# Changing a nanobody against a Dabb family protein

The target is a Dabb family protein from Microbacteriaceae.

Target sequence: MIRHVVIWELLATEGPEKAAAKITITEALESLVPKIFQIRALSVNPDVGVEGNWDISLTADFDSIDDLLAYKRHPEHVIVGGVIRSLTIRRAAIDFEV

Starting nanobody, numbered sequentially along the chain: QVQLQESGGGLVQAGGSLRLSCAASGTDFSRSMVGWYRQAPGKEREFVATISSGGSTDYADSVKGRFTISRDNAKNTVYLQMNSLKPEDTAVYYCAVITYDLARGGTRFVYWGQGTQVTVSS

Predicted complex (target, then binder):
Amino acid sequence: MIRHVVIWELLATEGPEKAAAKITITEALESLVPKIFQIRALSVNPDVGVEGNWDISLTADFDSIDDLLAYKRHPEHVIVGGVIRSLTIRRAAIDFEV
Amino acid sequence: QVQLQESGGGLVQAGGSLRLSCAASGTDFSRSMVGWYRQAPGKEREFVATISSGGSTDYADSVKGRFTISRDNAKNTVYLQMNSLKPEDTAVYYCAVITYDLARGGTRFVYWGQGTQVTVSS
């Protein structure tokens, strides 16, 4: 089992725009679960607001590295990736065994 | 433990109809999204249809107008009605349930059934 963790910093800094971006990213990522069969588990979690933290996270589980790579190249993921890039400044990711 | 059991597969002539069932234990389908997927020999498993807990449905383009997903929450069961079957629909059909667990950070978990074979002959 491979766990894929991604964190983002949002472009928006103001309350309403930042909240809307979090909702958009969450819904976009969650929409992938029924479309991409390689996803075994997925959660999207905004930060609770601790100063200096990143803004929003993804945690997703895959059976293998090959399934993770299939997920990353999936056409639906490519579309969602474009949406997220339009709303974010920075991205960091780590993949590990669980 | 979540367990899913598909049934209703078999051999059918092209143009025929078949109804698949997916019965669940260890989860409440009324609060879950449930889907049908299929895998033909030598191909990747692909999306066929989903039904949300609220009853909203979505279909792969290749099955729109021919397949209908439905749910019976009293029986904790989801169905796939397959009409106008084609040889290209030959596959192992899998049921999957997507649960939502607020106690575990709002994580969506996906659980798979064992699959049922559908064979469409010319």

Every structure and binding outcome here is a computed prediction, not a measurement.

## T107→M/V110→Y

Do larger side chains suit the nanobody's CDR3 loop? Predicted affinity decreases. Originally, T107 rests against target S43, while V110 touches target R40 and shares a backbone hydrogen bond with it. The variant cannot be placed reliably, so the responsible change is unclear.

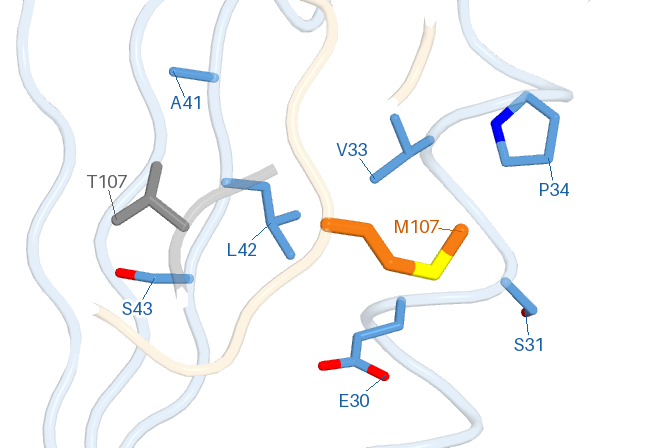
T107→M overlaid on the earlier pose, with the old side chain gray, the new one orange and target residues, including S43, blue. Only one of the repeated predictions is pictured each time, with dashes for its possible hydrogen bonds; a bond that most other predictions lack is treated as absent in the text.

## T50→S/R108→K

What about conservative swaps in CDR2 and CDR3? The pair comes out behind in the prediction. T50 only grazes target P34, whereas R108 forms a salt bridge with target E30, touches V33 and bonds to L42's backbone. Lysine keeps the charge, but without a dependable pose, its fit is unknown.

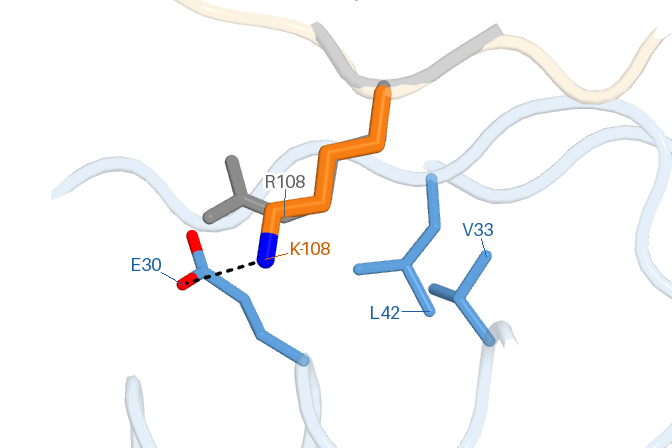
R108→K beside target E30, V33 and L42.

## V110→E

Does an acid belong at position 110? Predicted affinity falls sharply, and no reliable pose emerges. Glutamate might seem a natural partner for target R40, but valine's hydrogen bond there runs between backbones. Its branched shape may help hold that alignment.

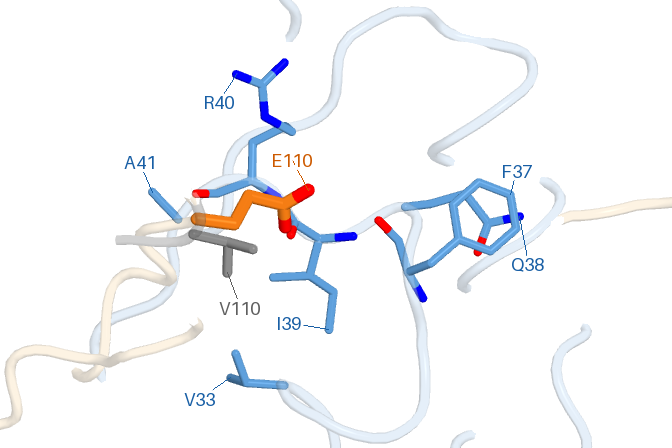
V110→E overlaid on the earlier pose, near target I39 and R40.

## F109→Y

What does adding a hydroxyl to this CDR3 ring do? Predicted affinity increases, making this the current lead. Both rings lie against target A41, so the contacts do not explain the gain.

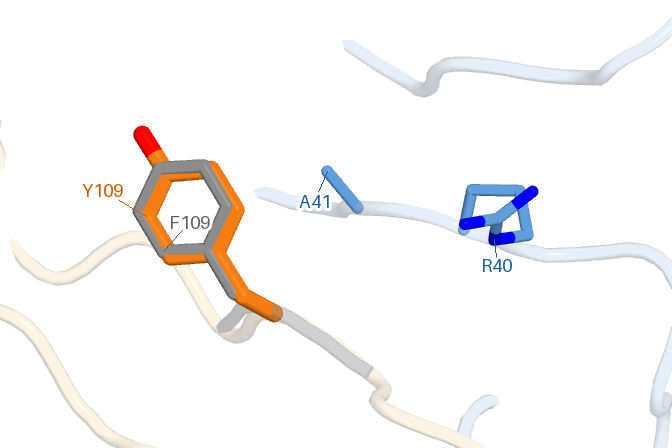
F109→Y beside target R40 and A41.

## Y109→L/V110→I

How do leucine and isoleucine fare here? They come out far behind in the prediction, with no trustworthy pose. Leucine removes the ring lying on target A41, and isoleucine enlarges the residue paired with target R40. Either could disturb the fit along this target strand.

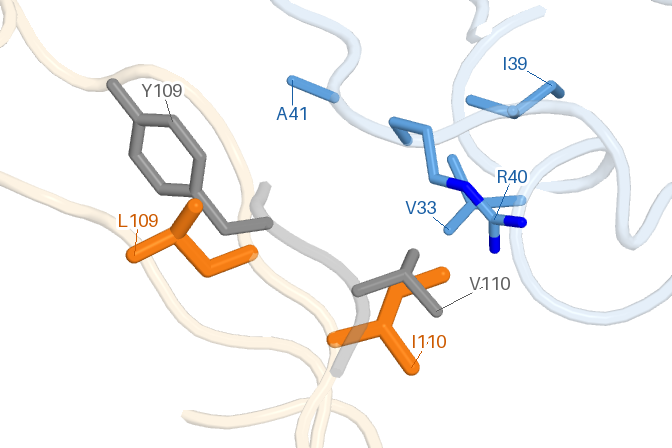
Y109→L/V110→I near target I39, R40 and A41.

## T107→W/R108→W

Is there room for two tryptophans in CDR3? The variant comes out ahead in the prediction, and both join Y109 in the current lead.

Where threonine touched only target S43, W107 spreads across R3, A41, L42, S43 and T59. W108 trades the salt bridge with target E30 for a hydrogen bond, lies against E30, V33 and L42, and keeps the backbone bond to L42. Binder G106 gains a backbone hydrogen bond to target S43, while G105 loses one to target N45 and I98 leaves target V33. Broader coverage plausibly outweighs those losses, though this round cannot divide the credit.

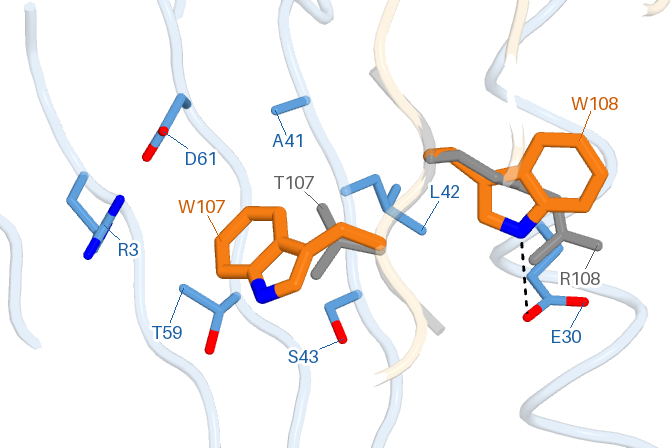
T107→W/R108→W among target R3, E30, A41, L42, S43 and T59.

## W107→N

Can a small polar residue serve at 107? Predicted affinity decreases steeply. Asparagine hydrogen-bonds to target S43 but gives up tryptophan's other partners. Binder G106 also loses its S43 bond and Y37 its packing against target P34, although V110 regains packing against target R40. One new hydrogen bond seems a poor substitute for a broad ring.

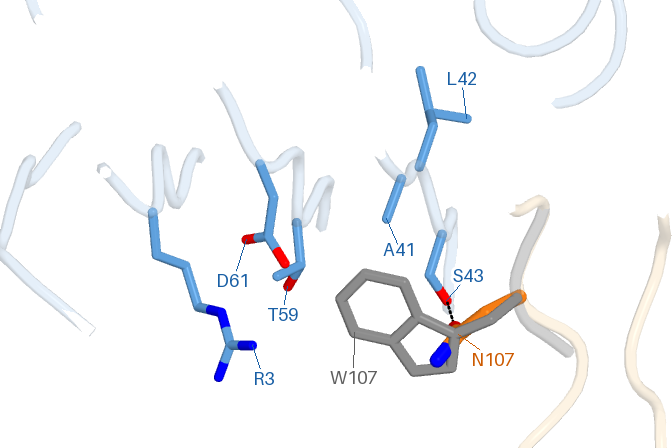
W107→N near target R3, A41, S43 and T59.

## V110→E

Does glutamate behave differently alongside the tryptophans? It again lands far behind in the prediction. The current lead's V110 pairs with target R40's backbone, while the variant has no credible pose. The repeat suggests that glutamate suits this position poorly in either loop.

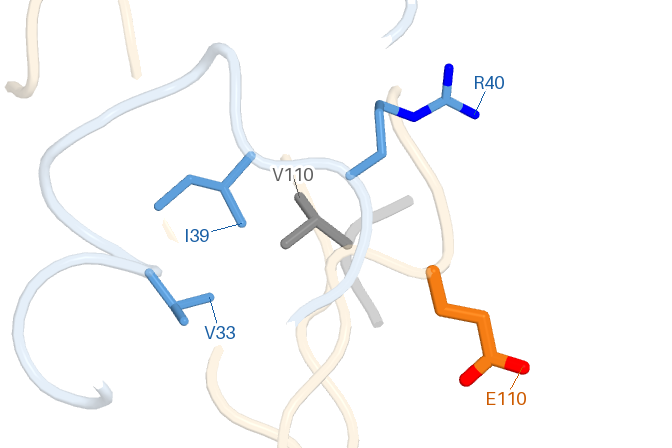
V110→E overlaid on the earlier pose, beside target V33, I39 and R40.

## W107→I/W108→F

What if both tryptophans become smaller hydrophobic residues? Predicted affinity decreases. I107 reaches only target S43. F108 keeps the backbone bond to target L42 but loses its packing there and, lacking tryptophan's ring NH, the hydrogen bond to E30. Binder I98 regains target V33, apparently without making up the difference.

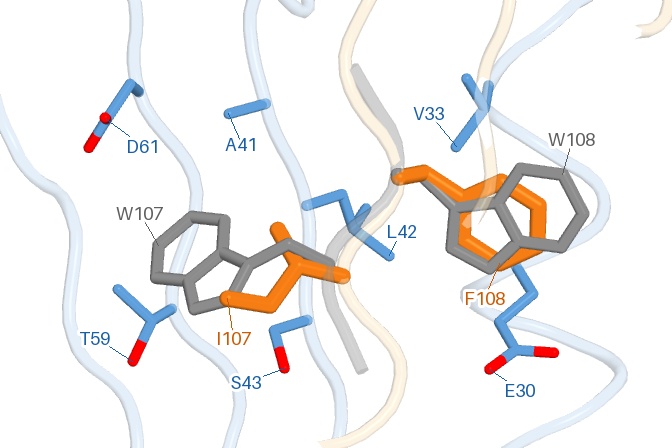
W107→I/W108→F near target E30, V33, L42 and S43.

## I98→V

Does one carbon matter near the start of CDR3? Valine comes out behind in the prediction. Isoleucine leans on target P34, whereas valine meets V33 instead, suggesting that contact with the proline ring is worth keeping.

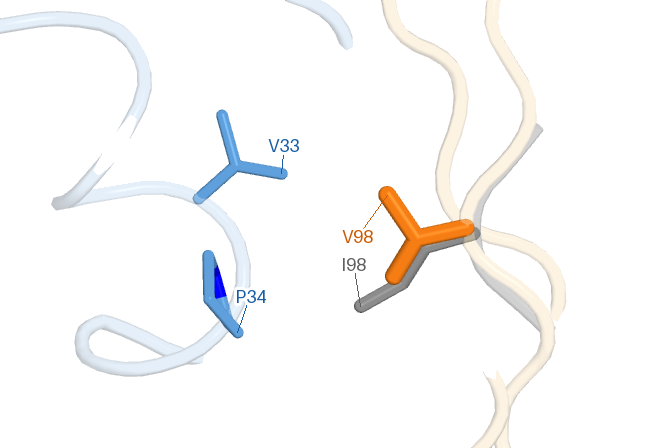
I98→V beside target V33 and P34.

## W107→S

How does serine do at 107? Modelled affinity decreases. Serine merely brushes target L42 and S43, giving up tryptophan's reach to R3, A41 and T59. This again points to the value of covering the target's strands.

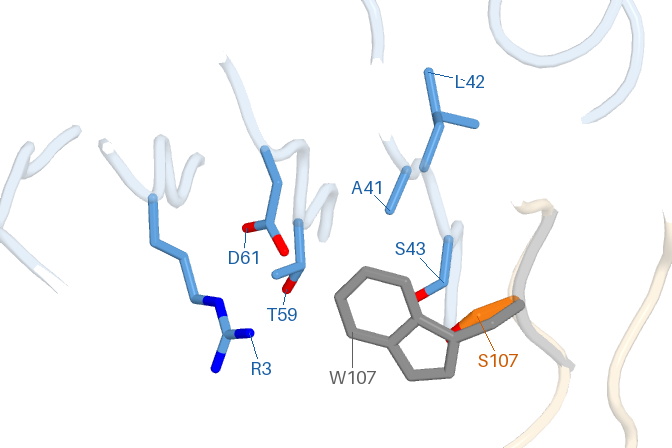
W107→S near target A41, L42, S43 and T59.

## G105→L/W107→I

What happens when bulk shifts toward position 105? The prediction puts this pair far behind. Leucine, like glycine, only skims target S43 and N45, while I107 retains just S43. The added side chain seems to replace none of the lost coverage, and may restrict the loop.

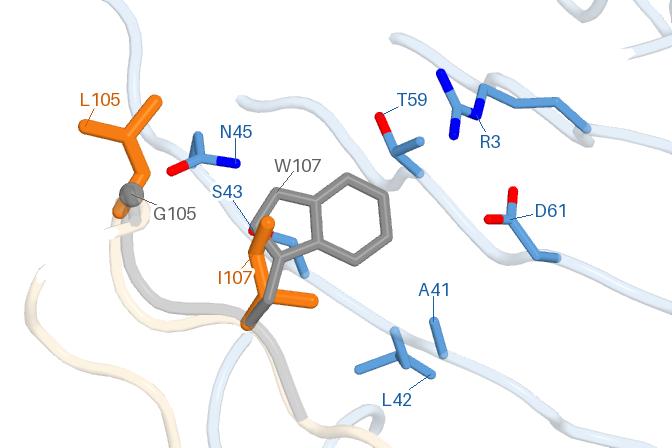
G105→L/W107→I near target A41, S43, N45 and T59.

## W108→F/V110→L

Do phenylalanine and leucine work together? Predicted affinity drops a long way. Both backbone bonds survive, L110 reaches target F37, and binder I98 picks up target V33. However, F108 loses the hydrogen bond to target E30 and the packing against L42. Extra hydrophobic contacts apparently do not compensate, though neither change is isolated.

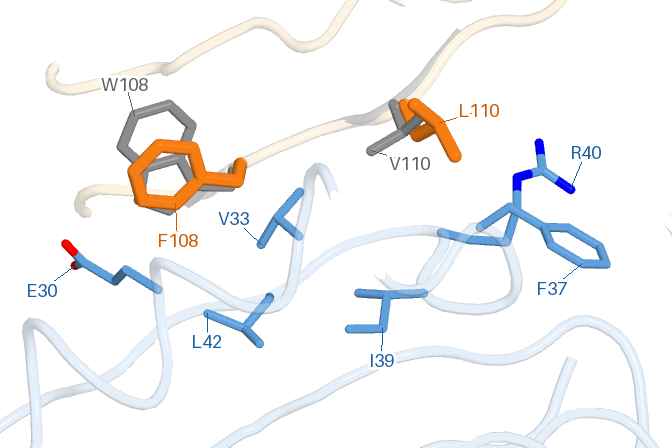
W108→F/V110→L among target E30, F37, R40 and L42.

## T50→D/W108→F

And phenylalanine with an acid in CDR2? This combination trails the current lead in the prediction. Position 50 hardly meets target P34 either way, and F108 sheds the same contacts as before. Binder I98 and V110 gain packing against target V33 and R40 respectively, while Y37 loses its packing against target P34. Every F108 variant is predicted to be worse, but each carries a second change.

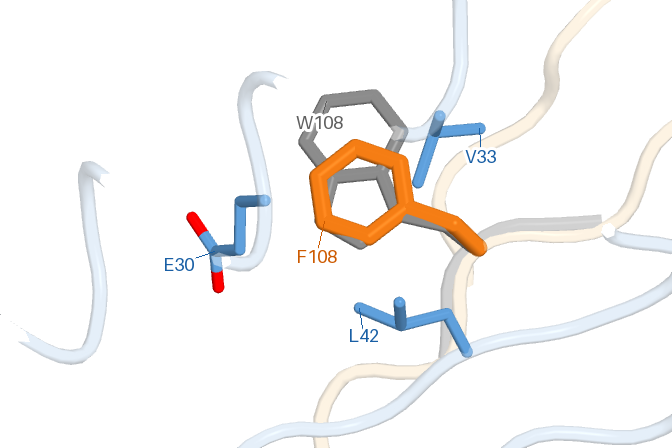
W108→F beside target E30, V33 and L42.

## I98→V/G106→A

What comes of trimming 98 and adding a methyl at 106? Computed affinity decreases greatly. V98 again trades target P34 for V33, and binder Y37 also stops packing against P34. A106 keeps the backbone bond to target S43. The drop exceeds that for valine alone, hinting that glycine's flexibility matters.

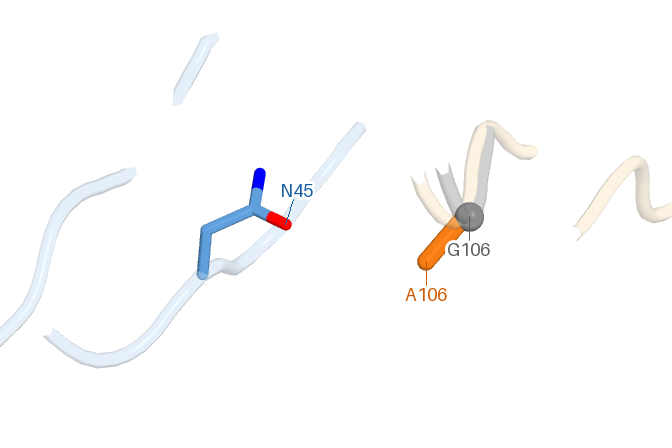
G106→A near target N45.

## I98→L/G106→S

Would leucine and serine suit those same positions? They come out behind in the prediction. L98 touches target V33 as well as P34, but S106 loses glycine's backbone bond to target S43 and only grazes L42 through N45. That loss may outweigh leucine's added reach.

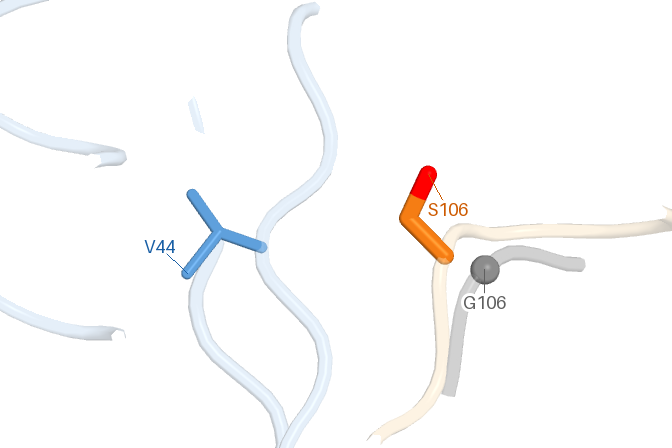
G106→S near target V44.

## M33→I/I98→W

How about isoleucine in CDR1 with tryptophan at 98? Predicted affinity increases, and both changes enter the current lead.

Binder I33 rests on target P34, as methionine did. W98 covers both target V33 and P34 and hydrogen-bonds to V33's backbone, which isoleucine's side chain cannot do. Framework Y37 exchanges packing against target P34 for contact with F37 and a hydrogen bond to K35's backbone. Binder V110 regains packing against target R40, while W108 loses its packing against L42. W98 looks the likelier contributor, but the two changes are not separated.

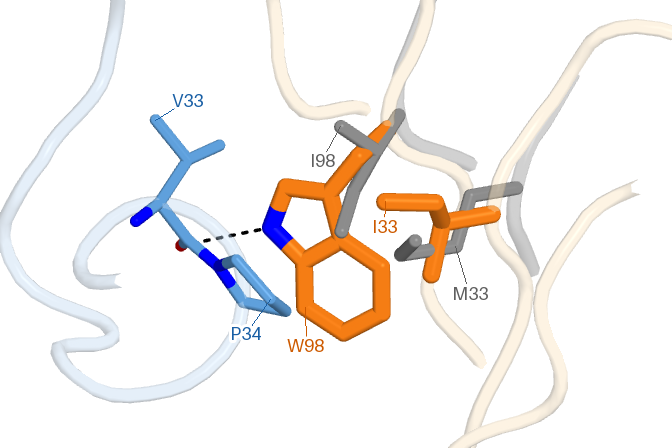
M33→I/I98→W beside target V33 and P34.

## V110→I

Can position 110 take one more carbon? The variant falls far behind in the prediction. Isoleucine still touches target R40 but loses the backbone hydrogen bond, and framework E44 loses contact with target F37. Even a little extra bulk seems to shift the loop's alignment.

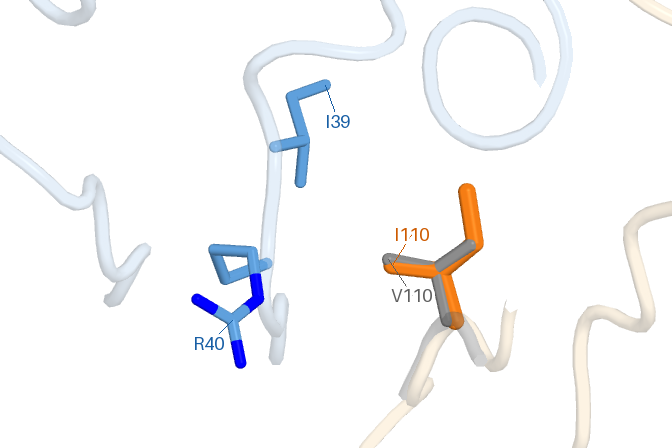
V110→I beside target I39 and R40.

## W98→I/W107→T

What if 98 and 107 return to their starting residues? Predicted affinity decreases sharply. I98 touches target V33 and P34 without the hydrogen bond, and T107 reaches only target S43. Framework Y37 and E44 both lose target F37, and Y37 loses its bond to K35. The tryptophans may therefore help seat the wider interface.

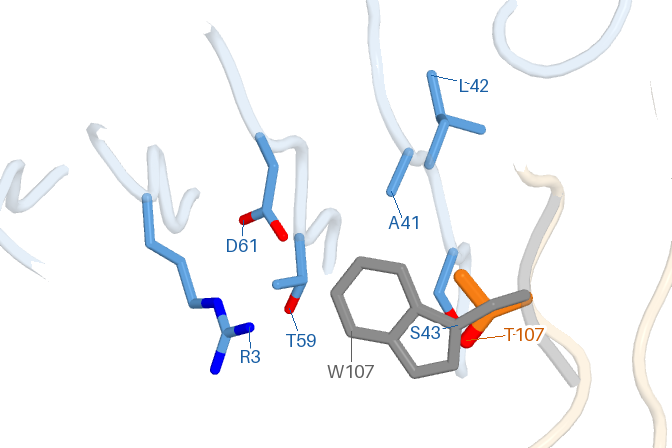
W107→T near target A41, L42, S43 and T59.

## The resulting design and what the target wants

The best design is M33→I/I98→W/T107→W/R108→W/F109→Y, which comes out far ahead of the start in the prediction and has a confidently modelled interface.

Final sequence: QVQLQESGGGLVQAGGSLRLSCAASGTDFSRSIVGWYRQAPGKEREFVATISSGGSTDYADSVKGRFTISRDNAKNTVYLQMNSLKPEDTAVYYCAVWTYDLARGGWWYVYWGQGTQVTVSS

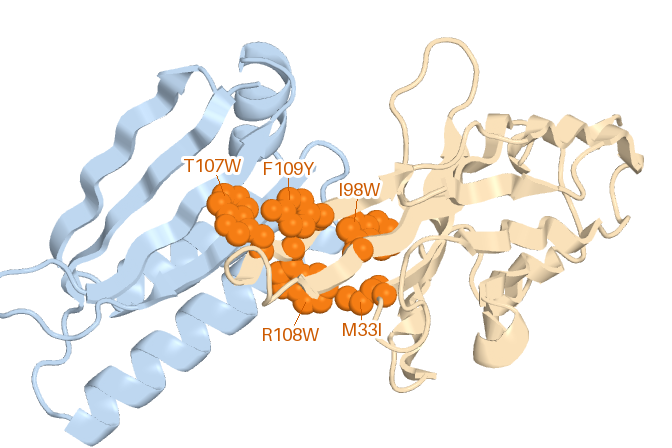
The final complex, with the target pale blue, the binder pale orange and changed side chains as orange spheres.

The predictions favor a CDR3 that pairs backbone to backbone with the target's strand, 108 with L42 and 110 with R40, and surrounds that pairing with aromatic rings. Tryptophan is preferred at 107 to span target A41 through S43 and T59, at 108 against the helical E30 and V33, and at 98 to cover V33 and P34 while donating a hydrogen bond. Tyrosine is favored at 109, over target A41. Outside the loop, binder I33 meets target P34, and framework Y37, E44, R45 and W112 gather around target F37.

The predictions also favor keeping glycine at 106 and, especially, valine at 110. They argue against shrinking the tryptophans, most clearly W107, and against adding bulk or negative charge at 110, even with a target arginine next door.